The target was the UPF0178 protein PM10SUCC1_16590 from Fusobacteriia, or possibly one domain of it: MRIIVDADACPKGAKKACEEQAARYGVDLVMVVDEAHELSGDFEVVQVGQGNDSVDYRITTMCEPGDIVVTQDYGLASILLERAGGVIHPKGMIYNIFNIESLMFQRHMGQKARKAGKRTKGPKKRTTEDDREFERNLISLLERIKK

The starting design was a 63-residue minibinder: HKPTYKERFVSDLLKFLRKYENGIYDEDRFNKLKSYADNASGKDAKEIKRAFEVIERIYKRAQ

Predicted complex (target, then binder):
Amino acid sequence: MRIIVDADACPKGAKKACEEQAARYGVDLVMVVDEAHELSGDFEVVQVGQGNDSVDYRITTMCEPGDIVVTQDYGLASILLERAGGVIHPKGMIYNIFNIESLMFQRHMGQKARKAGKRTKGPKKRTTEDDREFERNLISLLERIKK
Amino acid sequence: HKPTYKERFVSDLLKFLRKYENGIYDEDRFNKLKSYADNASGKDAKEIKRAFEVIERIYKRAQ
Repeated sequence: MRIIVDADACPKGAKKACEEQAARYGVDLVMVVDEAHELSGDFEVVQVGQGNDSVDYRITTMCEPGDIVVTQDYGLASILLERAGGVIHPKGMIYNIFNIESLMFQRHMGQKARKAGKRTKGPKKRTTEDDREFERNLISLLERIKK
Repeated sequence: HKPTYKERFVSDLLKFLRKYENGIYDEDRFNKLKSYADNASGKDAKEIKRAFEVIERIYKRAQ
């Protein structure tokens, strides 16, 4: 079991919670990035190549049963639902078929509305409570999968 | 390295999802994904078919 992080768009608070909980549970932590960042810690860094080797592609192909994936990408999460042990948003939402269907449809229709010149709501900013919610739900996932 | 059948399916799936997120339902690519699932064989077949079943459920054309 590993924690695999889509790290380019992952907030620092979520990354820190992943480091802390990976150490606590004795699981490997993998940070997947598309650009070189100065990331150091008790984790592996996987930098994707160019062309068809995107972060999403790499995570999809490397994911094994029992892995936890952290991503804000609803499309990537939908691909991983049948493979991963769990997929979690940096704000703490644990993905399932129901919430992905709703969120992806909202995004789809929101983009259609923007192309028609209509205004839509943007994403809400991350808060300190989001950090705590993520930590809580990551722990819940880790406890469920270790059983 | 040449992409495997599964890797080609994943690549086309990601392209479909990017268009969907941008408000575009790429029906031709959806049908290509269905063909990948229908024709899948060997060790990856169950995984590809199950993945497509989930995709088919989630990504419906707007009505």

The site was mostly helical. The target offered hydrophobic side chains at Leu76 and Ile79, and at Ile97, Ile100, Met104 and Phe105. Around them lay its acidic Asp56, Asp73, Glu82 and Glu101 and its basic Arg83, Arg107 and Lys115. The binder met this surface with helices 1 and 3. All structures and outcomes here were computed, not measured.

We begin with A51T, in helix 3 of the binder, where the alanine had no steady contact with the target. The predicted effect was positive, and the mutation was kept. Threonine just reached the target's Ile79 and Glu82, so a little more volume may have filled a small gap.

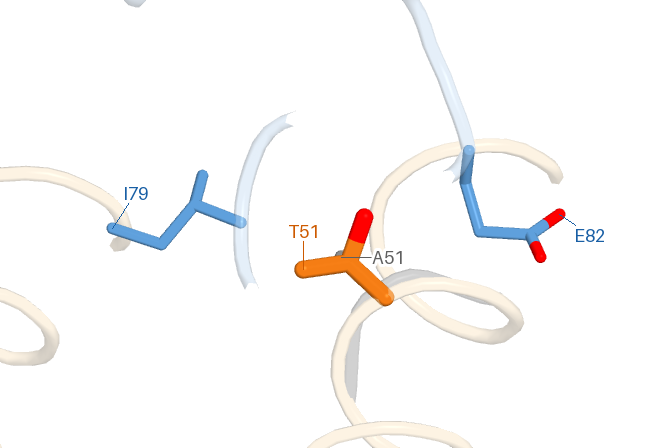
A51T is shown with target Ile79 and Glu82, the old side chain in gray, the new in orange and target residues in blue. Each close-up shows one of several predicted models, with close polar atoms joined by dashes; the discussion ignores those that don't recur across predictions.

Further along helix 3, R57H replaced an arginine that rested against the target's Ile97. This was predicted to be neutral and was not kept. Histidine also lay against Ile97, suggesting that either side chain could cover it, while binder Ile55 picked up a contact with target Ser78.

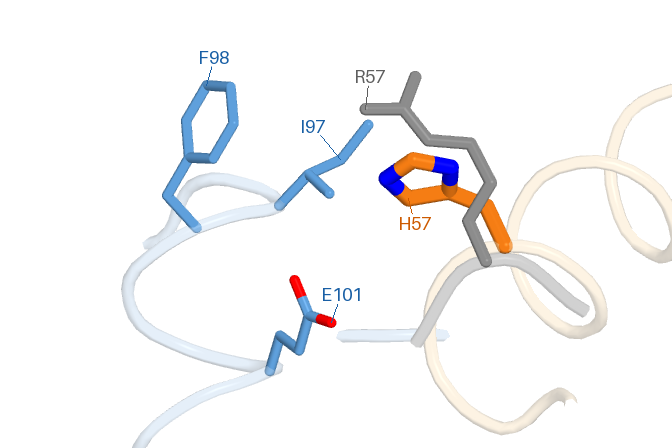
R57H is shown with target Ile97, Phe98 and Glu101.

Next door, I58Y changed an isoleucine that touched the target's Ile97, Ile100 and Glu101. The predicted effect was strongly negative, so isoleucine stayed. The variant could not be placed reliably on the target, leaving no contacts to interpret. One possibility is that tyrosine's hydroxyl was poorly suited to a largely hydrophobic spot.

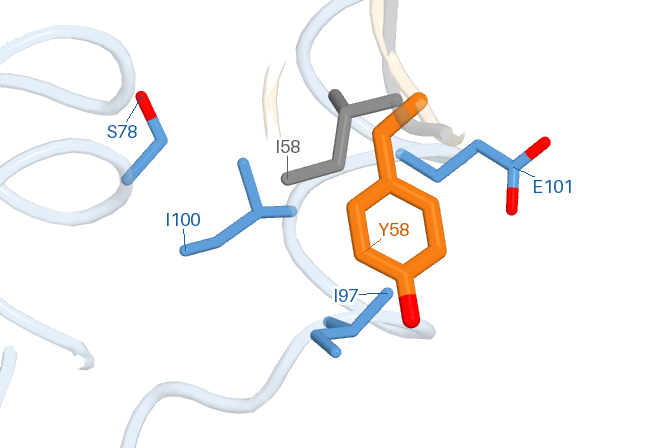
I58Y is laid onto the earlier design's pose, with target Ser78, Ile97, Ile100 and Glu101.

Over in helix 1, K6R replaced a lysine that sat near another positive charge, the target's Arg83. It was predicted to be beneficial and joined A51T in the best design so far. Arginine hydrogen-bonded to the backbone of target Thr60 and leaned against Arg83. The like charges remained close, so the gain probably came from arginine's longer reach and flat, hydrogen-bonding tip.

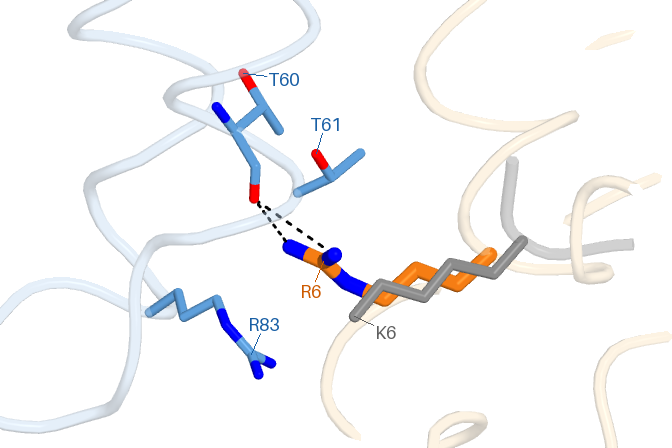
K6R appears beside target Thr60, Thr61 and Arg83.

V54L enlarged a helix 3 valine that contacted the target's Ile97. The prediction was neutral, and valine stayed. Leucine touched target Ser78 instead, and binder Arg50 formed a salt bridge with target Glu82, apparently an even trade.

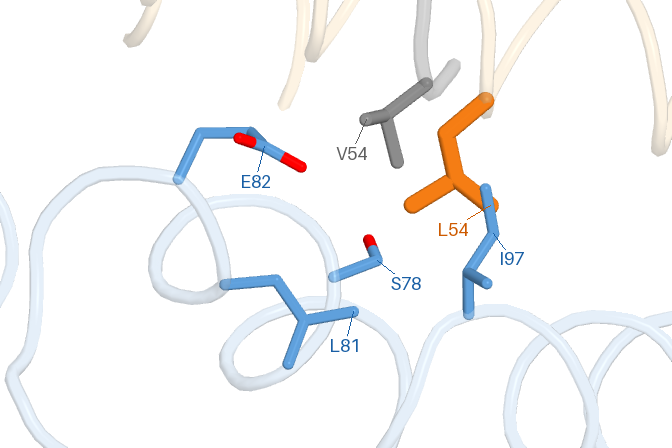
V54L appears with target Ser78, Leu81, Glu82 and Ile97.

At the end of helix 1, N22Q lengthened an asparagine that made a backbone hydrogen bond to the target's Lys115. The predicted effect was negligible, and the mutation was left behind. Glutamine made the same bond, which presumably depended little on the side chain.

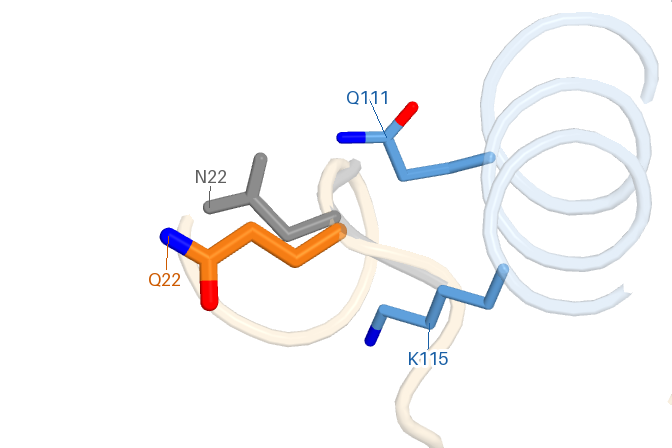
N22Q is shown with target Gln111 and Lys115.

In the following loop, I24Q replaced an isoleucine that only grazed the target's His108 and Lys115. This design was predicted to be neutral and was set aside. Glutamine stayed just as peripheral, which may be why the change in polarity mattered so little.

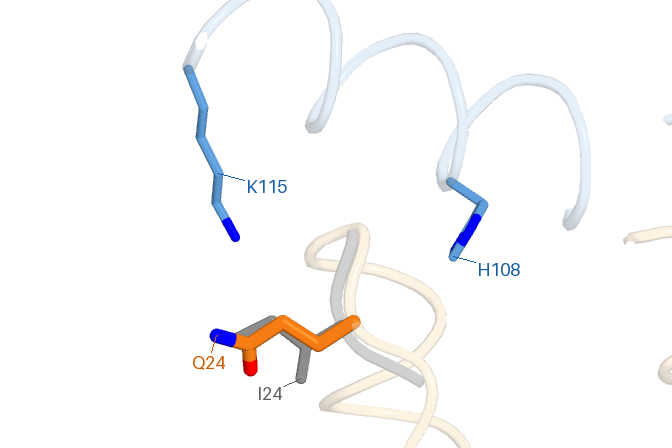
I24Q is drawn with target His108 and Lys115.

In the same loop, Y25L replaced a tyrosine in faint contact with the target's His108. Here the predicted effect was strongly positive, and the mutation was carried forward. Leucine settled against His108. Elsewhere, binder Leu17 met target Met104, binder Glu47 met target Glu82, and binder Asp44 formed a salt bridge with target Arg83, while helix 3 lost contacts with target Ile97 and Ile100. Removing the bulky ring may have let the binder seat itself differently.

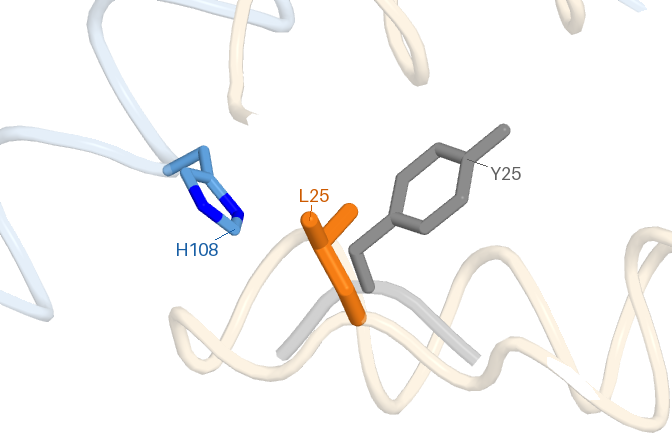
Y25L is shown beside target His108.

The next design paired N22D with R57N. The old asparagine had its backbone bond to target Lys115, and the arginine now lay against target Glu101. Together they were predicted to be neutral, and neither was kept. Aspartate preserved the backbone bond, adding a salt bridge to Lys115 and a hydrogen bond to target Gln111, while the new asparagine hydrogen-bonded to Glu101. Binder Arg18 and Glu21 also gained polar contacts, but binder Arg61 lost its salt bridge to Glu101. That loss, and competition from water, may have offset the gains.

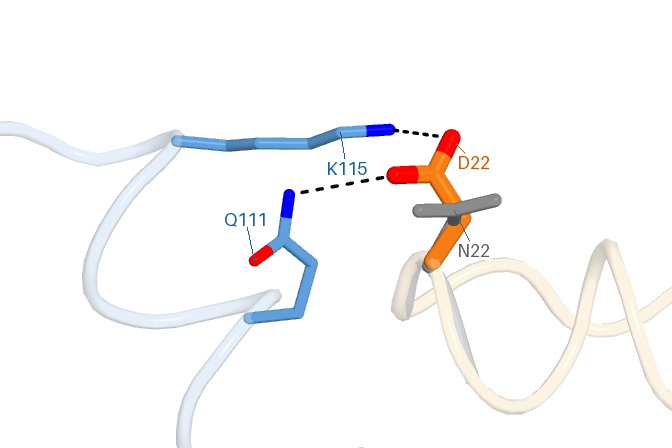
N22D is shown with target Gln111 and Lys115.

V54L then returned in the design carrying Y25L, where the valine only brushed the target's Ile100. It was predicted to make little difference and was dropped. Leucine reached target Ser78, Ile100 and Glu101, but binder Leu17 lost target Met104, so contact gained by one helix may have cost the other.

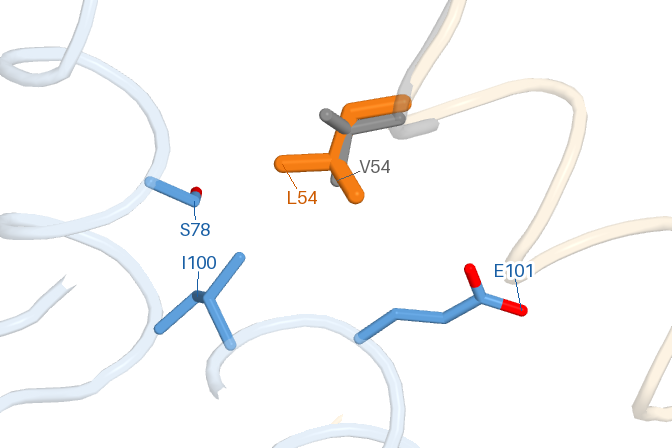
V54L is drawn with target Ser78, Ile100 and Glu101.

In the middle of helix 1, L13A and L14F came together. Both leucines touched the target's Ile79, and the second also touched its Asp56 and Tyr57. The pair was predicted to be beneficial and entered the best design so far. Alanine still met Ile79, while phenylalanine spanned target Asp56, Thr60, Leu76 and Ile79. Among other shifts, binder Glu21 gained a salt bridge to target Arg107, and binder Leu25 eased away from target His108. The ring may have filled this surface better as its neighbor shrank, but neither mutation can take the credit alone.

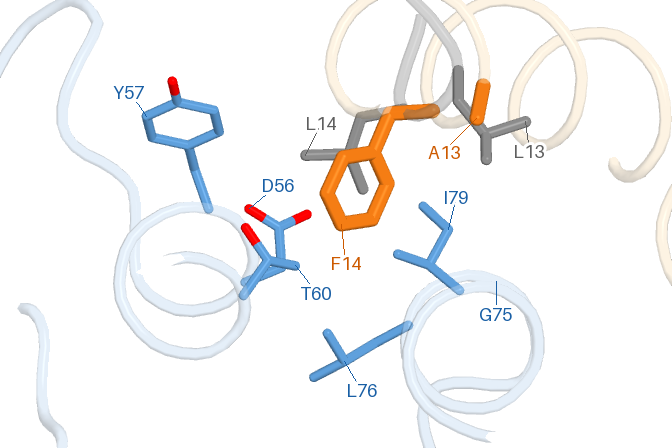
L13A and L14F appear with target Asp56, Tyr57, Thr60, Gly75, Leu76 and Ile79.

T51W put tryptophan in place of the threonine now resting on the target's Ile79. The predicted effect was negative, and threonine remained. Tryptophan contacted target Ile79 and Glu82 and hydrogen-bonded to the Ile79 backbone. However, binder Arg6 lost its hold on target Thr60 and Arg83, and binder Val10 lost Ile79. The large ring probably displaced helix 1.

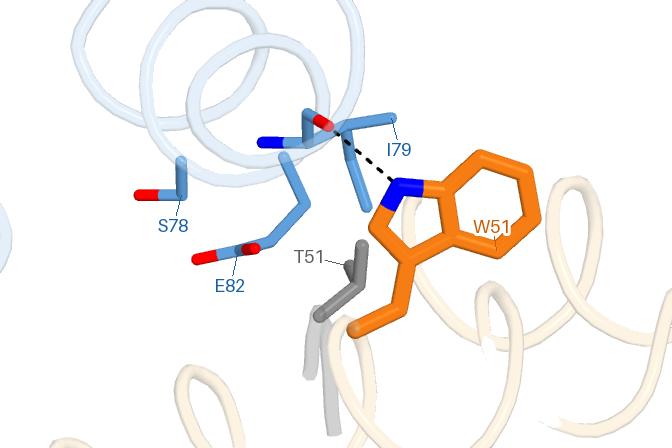
T51W is shown with target Ser78, Ile79 and Glu82.

R57L removed an arginine that by now lay across the target's Ile97, Phe98 and Glu101, with a salt bridge to the last. This mutation was predicted to be neutral and was not adopted. Leucine still covered Ile97 and Glu101, which suggests that the salt bridge contributed little.

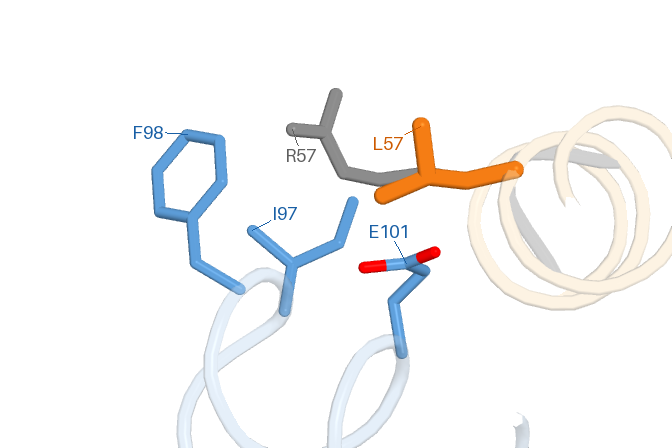
R57L appears with target Ile97, Phe98 and Glu101.

Near the end of helix 3, I58R was combined with R61F. The isoleucine had touched target Ile100 and Met104, and the arginine had touched target Phe105 and formed a salt bridge with Glu101. The combination was predicted to be strongly deleterious and was discarded. Binder Arg58 hydrogen-bonded to target Ser78 and lay against Glu101 and Met104, while binder Phe61 met Glu101 and Phe105 without the bridge. Burying a charge at position 58 is a plausible cause, though that mutation was never tested alone.

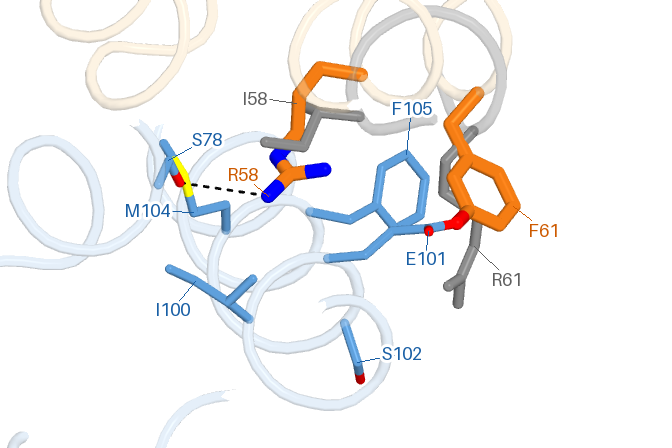
I58R and R61F are drawn with target Ser78, Ile100, Glu101, Ser102, Met104 and Phe105.

R61V changed only that arginine, with its contacts to target Glu101 and Phe105. The predicted effect was neutral, and arginine stayed. Valine touched both residues without a salt bridge, so the charge seemed dispensable. This points toward position 58 in the previous design, although valine is an imperfect stand-in for phenylalanine.

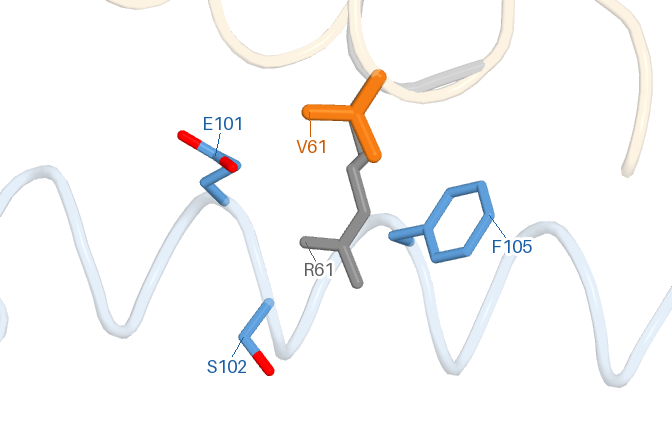
R61V is shown with target Glu101, Ser102 and Phe105.

Back in the loop, L25G stripped away a leucine side chain that now only skimmed the target's His108. Little change was predicted, and leucine was retained. Glycine also made only glancing contact. The earlier gain at this position may therefore have owed more to losing tyrosine than to adding leucine.

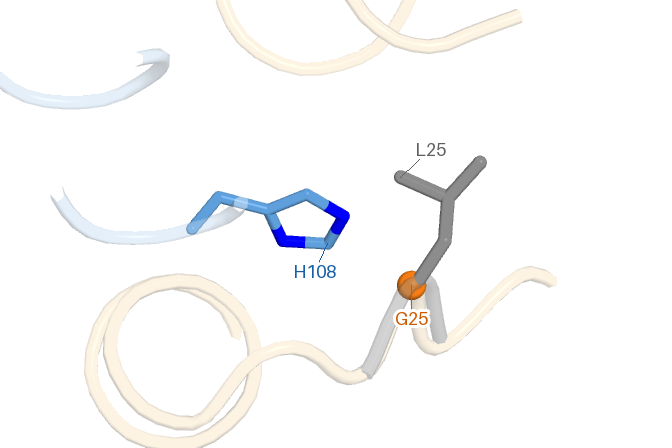
L25G appears beside target His108.

F14L and T51L changed both helices at once. The phenylalanine had covered target Asp56, Thr60, Leu76 and Ile79, and the threonine had touched Ile79. Their joint predicted effect was negative, and neither was kept. Binder Leu14 traded Thr60 and Leu76 for target Tyr57, and binder Leu51 met target Ile79 and Glu82. Binder Arg6 and Glu47 lost packing against target Arg83, as did binder Ala13 against Ile79. Losing the ring, crowding position 51, or both could explain the result.

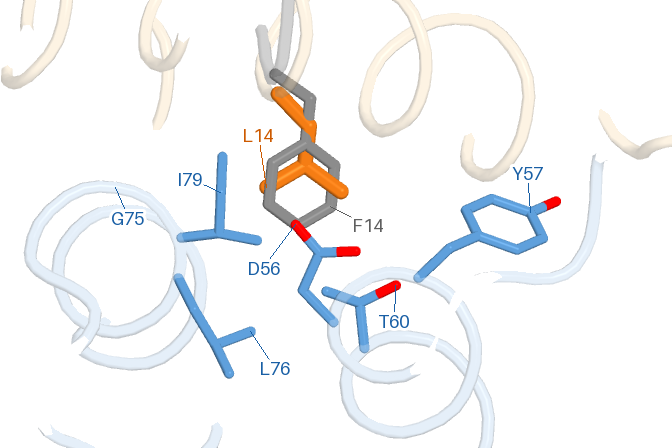
F14L is shown with target Asp56, Tyr57, Thr60, Gly75, Leu76 and Ile79.

V54N put a polar side chain where valine touched the target's Ser78 and Ile97. It was predicted to be neutral and was not carried forward. Asparagine hydrogen-bonded to target Glu82 instead, so this position seemed to lie on a border where either chemistry could find a partner.

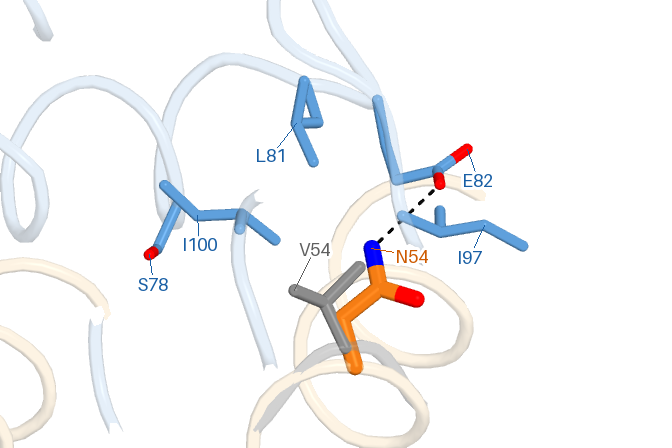
V54N appears with target Ser78, Leu81, Glu82, Ile97 and Ile100.

V54L with I58F enlarged both that valine and the isoleucine resting on target Ile100 and Met104. The predicted effect was neutral, leaving the best design so far unchanged. Leucine contacted target Ser78, Ile97 and Ile100, and phenylalanine contacted target Ser78, Ile100, Glu101 and Met104. Losses elsewhere, including binder Thr51 against target Ile79, may have balanced this. In this setting, at least, position 58 accepted a nonpolar ring.

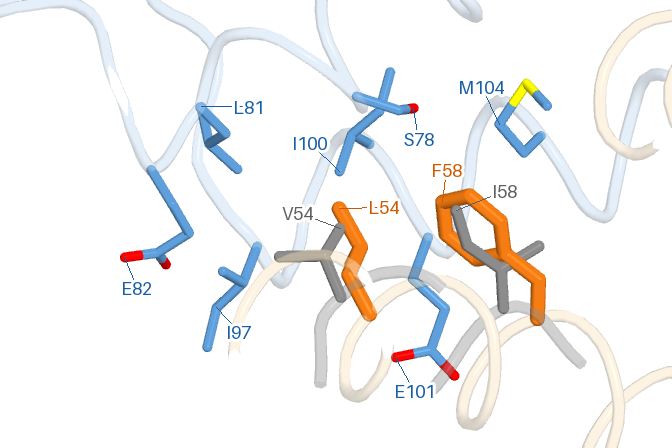
V54L and I58F are drawn with target Ser78, Leu81, Glu82, Ile97, Ile100, Glu101 and Met104.

The best design overall carried K6R, L13A, L14F, Y25L and A51T. It was predicted to be far better than the start, with a confidently modelled interface, and had this sequence: HKPTYRERFVSDAFKFLRKYENGILDEDRFNKLKSYADNASGKDAKEIKRTFEVIERIYKRAQ

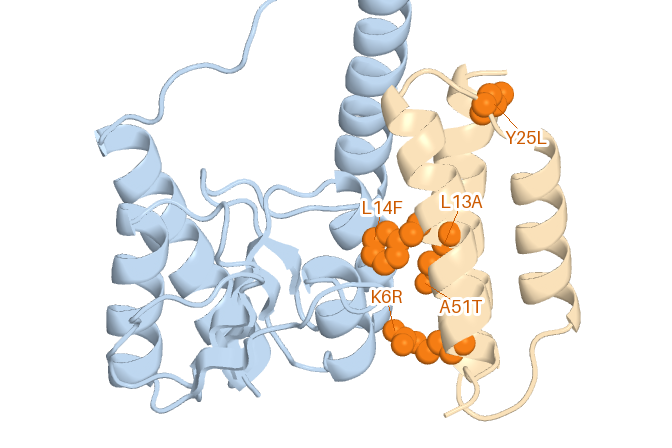
The final complex shows the target in pale blue and the binder in pale orange, with side chains that differ from the start as orange spheres.

So what did this target want from a binder? The predictions favored a hydrophobic face around its Ile79, built from binder Val10, Ala13, Phe14 and Leu17, with a modest threonine at position 51. They also favored a nonpolar residue at binder position 58 against target Ile100 and Met104, and an arginine at position 6 reaching the backbone of target Thr60. Binder Arg18, Tyr20 and Glu21 completed the interface, with salt bridges to target Asp56, Asp73 and Arg107 and a ring against target Met104, Phe105 and His108, though they were never varied.

Binder positions 22, 24, 54, 57 and 61 tolerated change, and extra polar contacts there brought no predicted gain. The choices to avoid were tyrosine at 25, where leucine or glycine served, tryptophan at 51, and tyrosine or probably a charge at 58. Above all, the predictions favored side chains that filled their own space while leaving both helices seated on the target.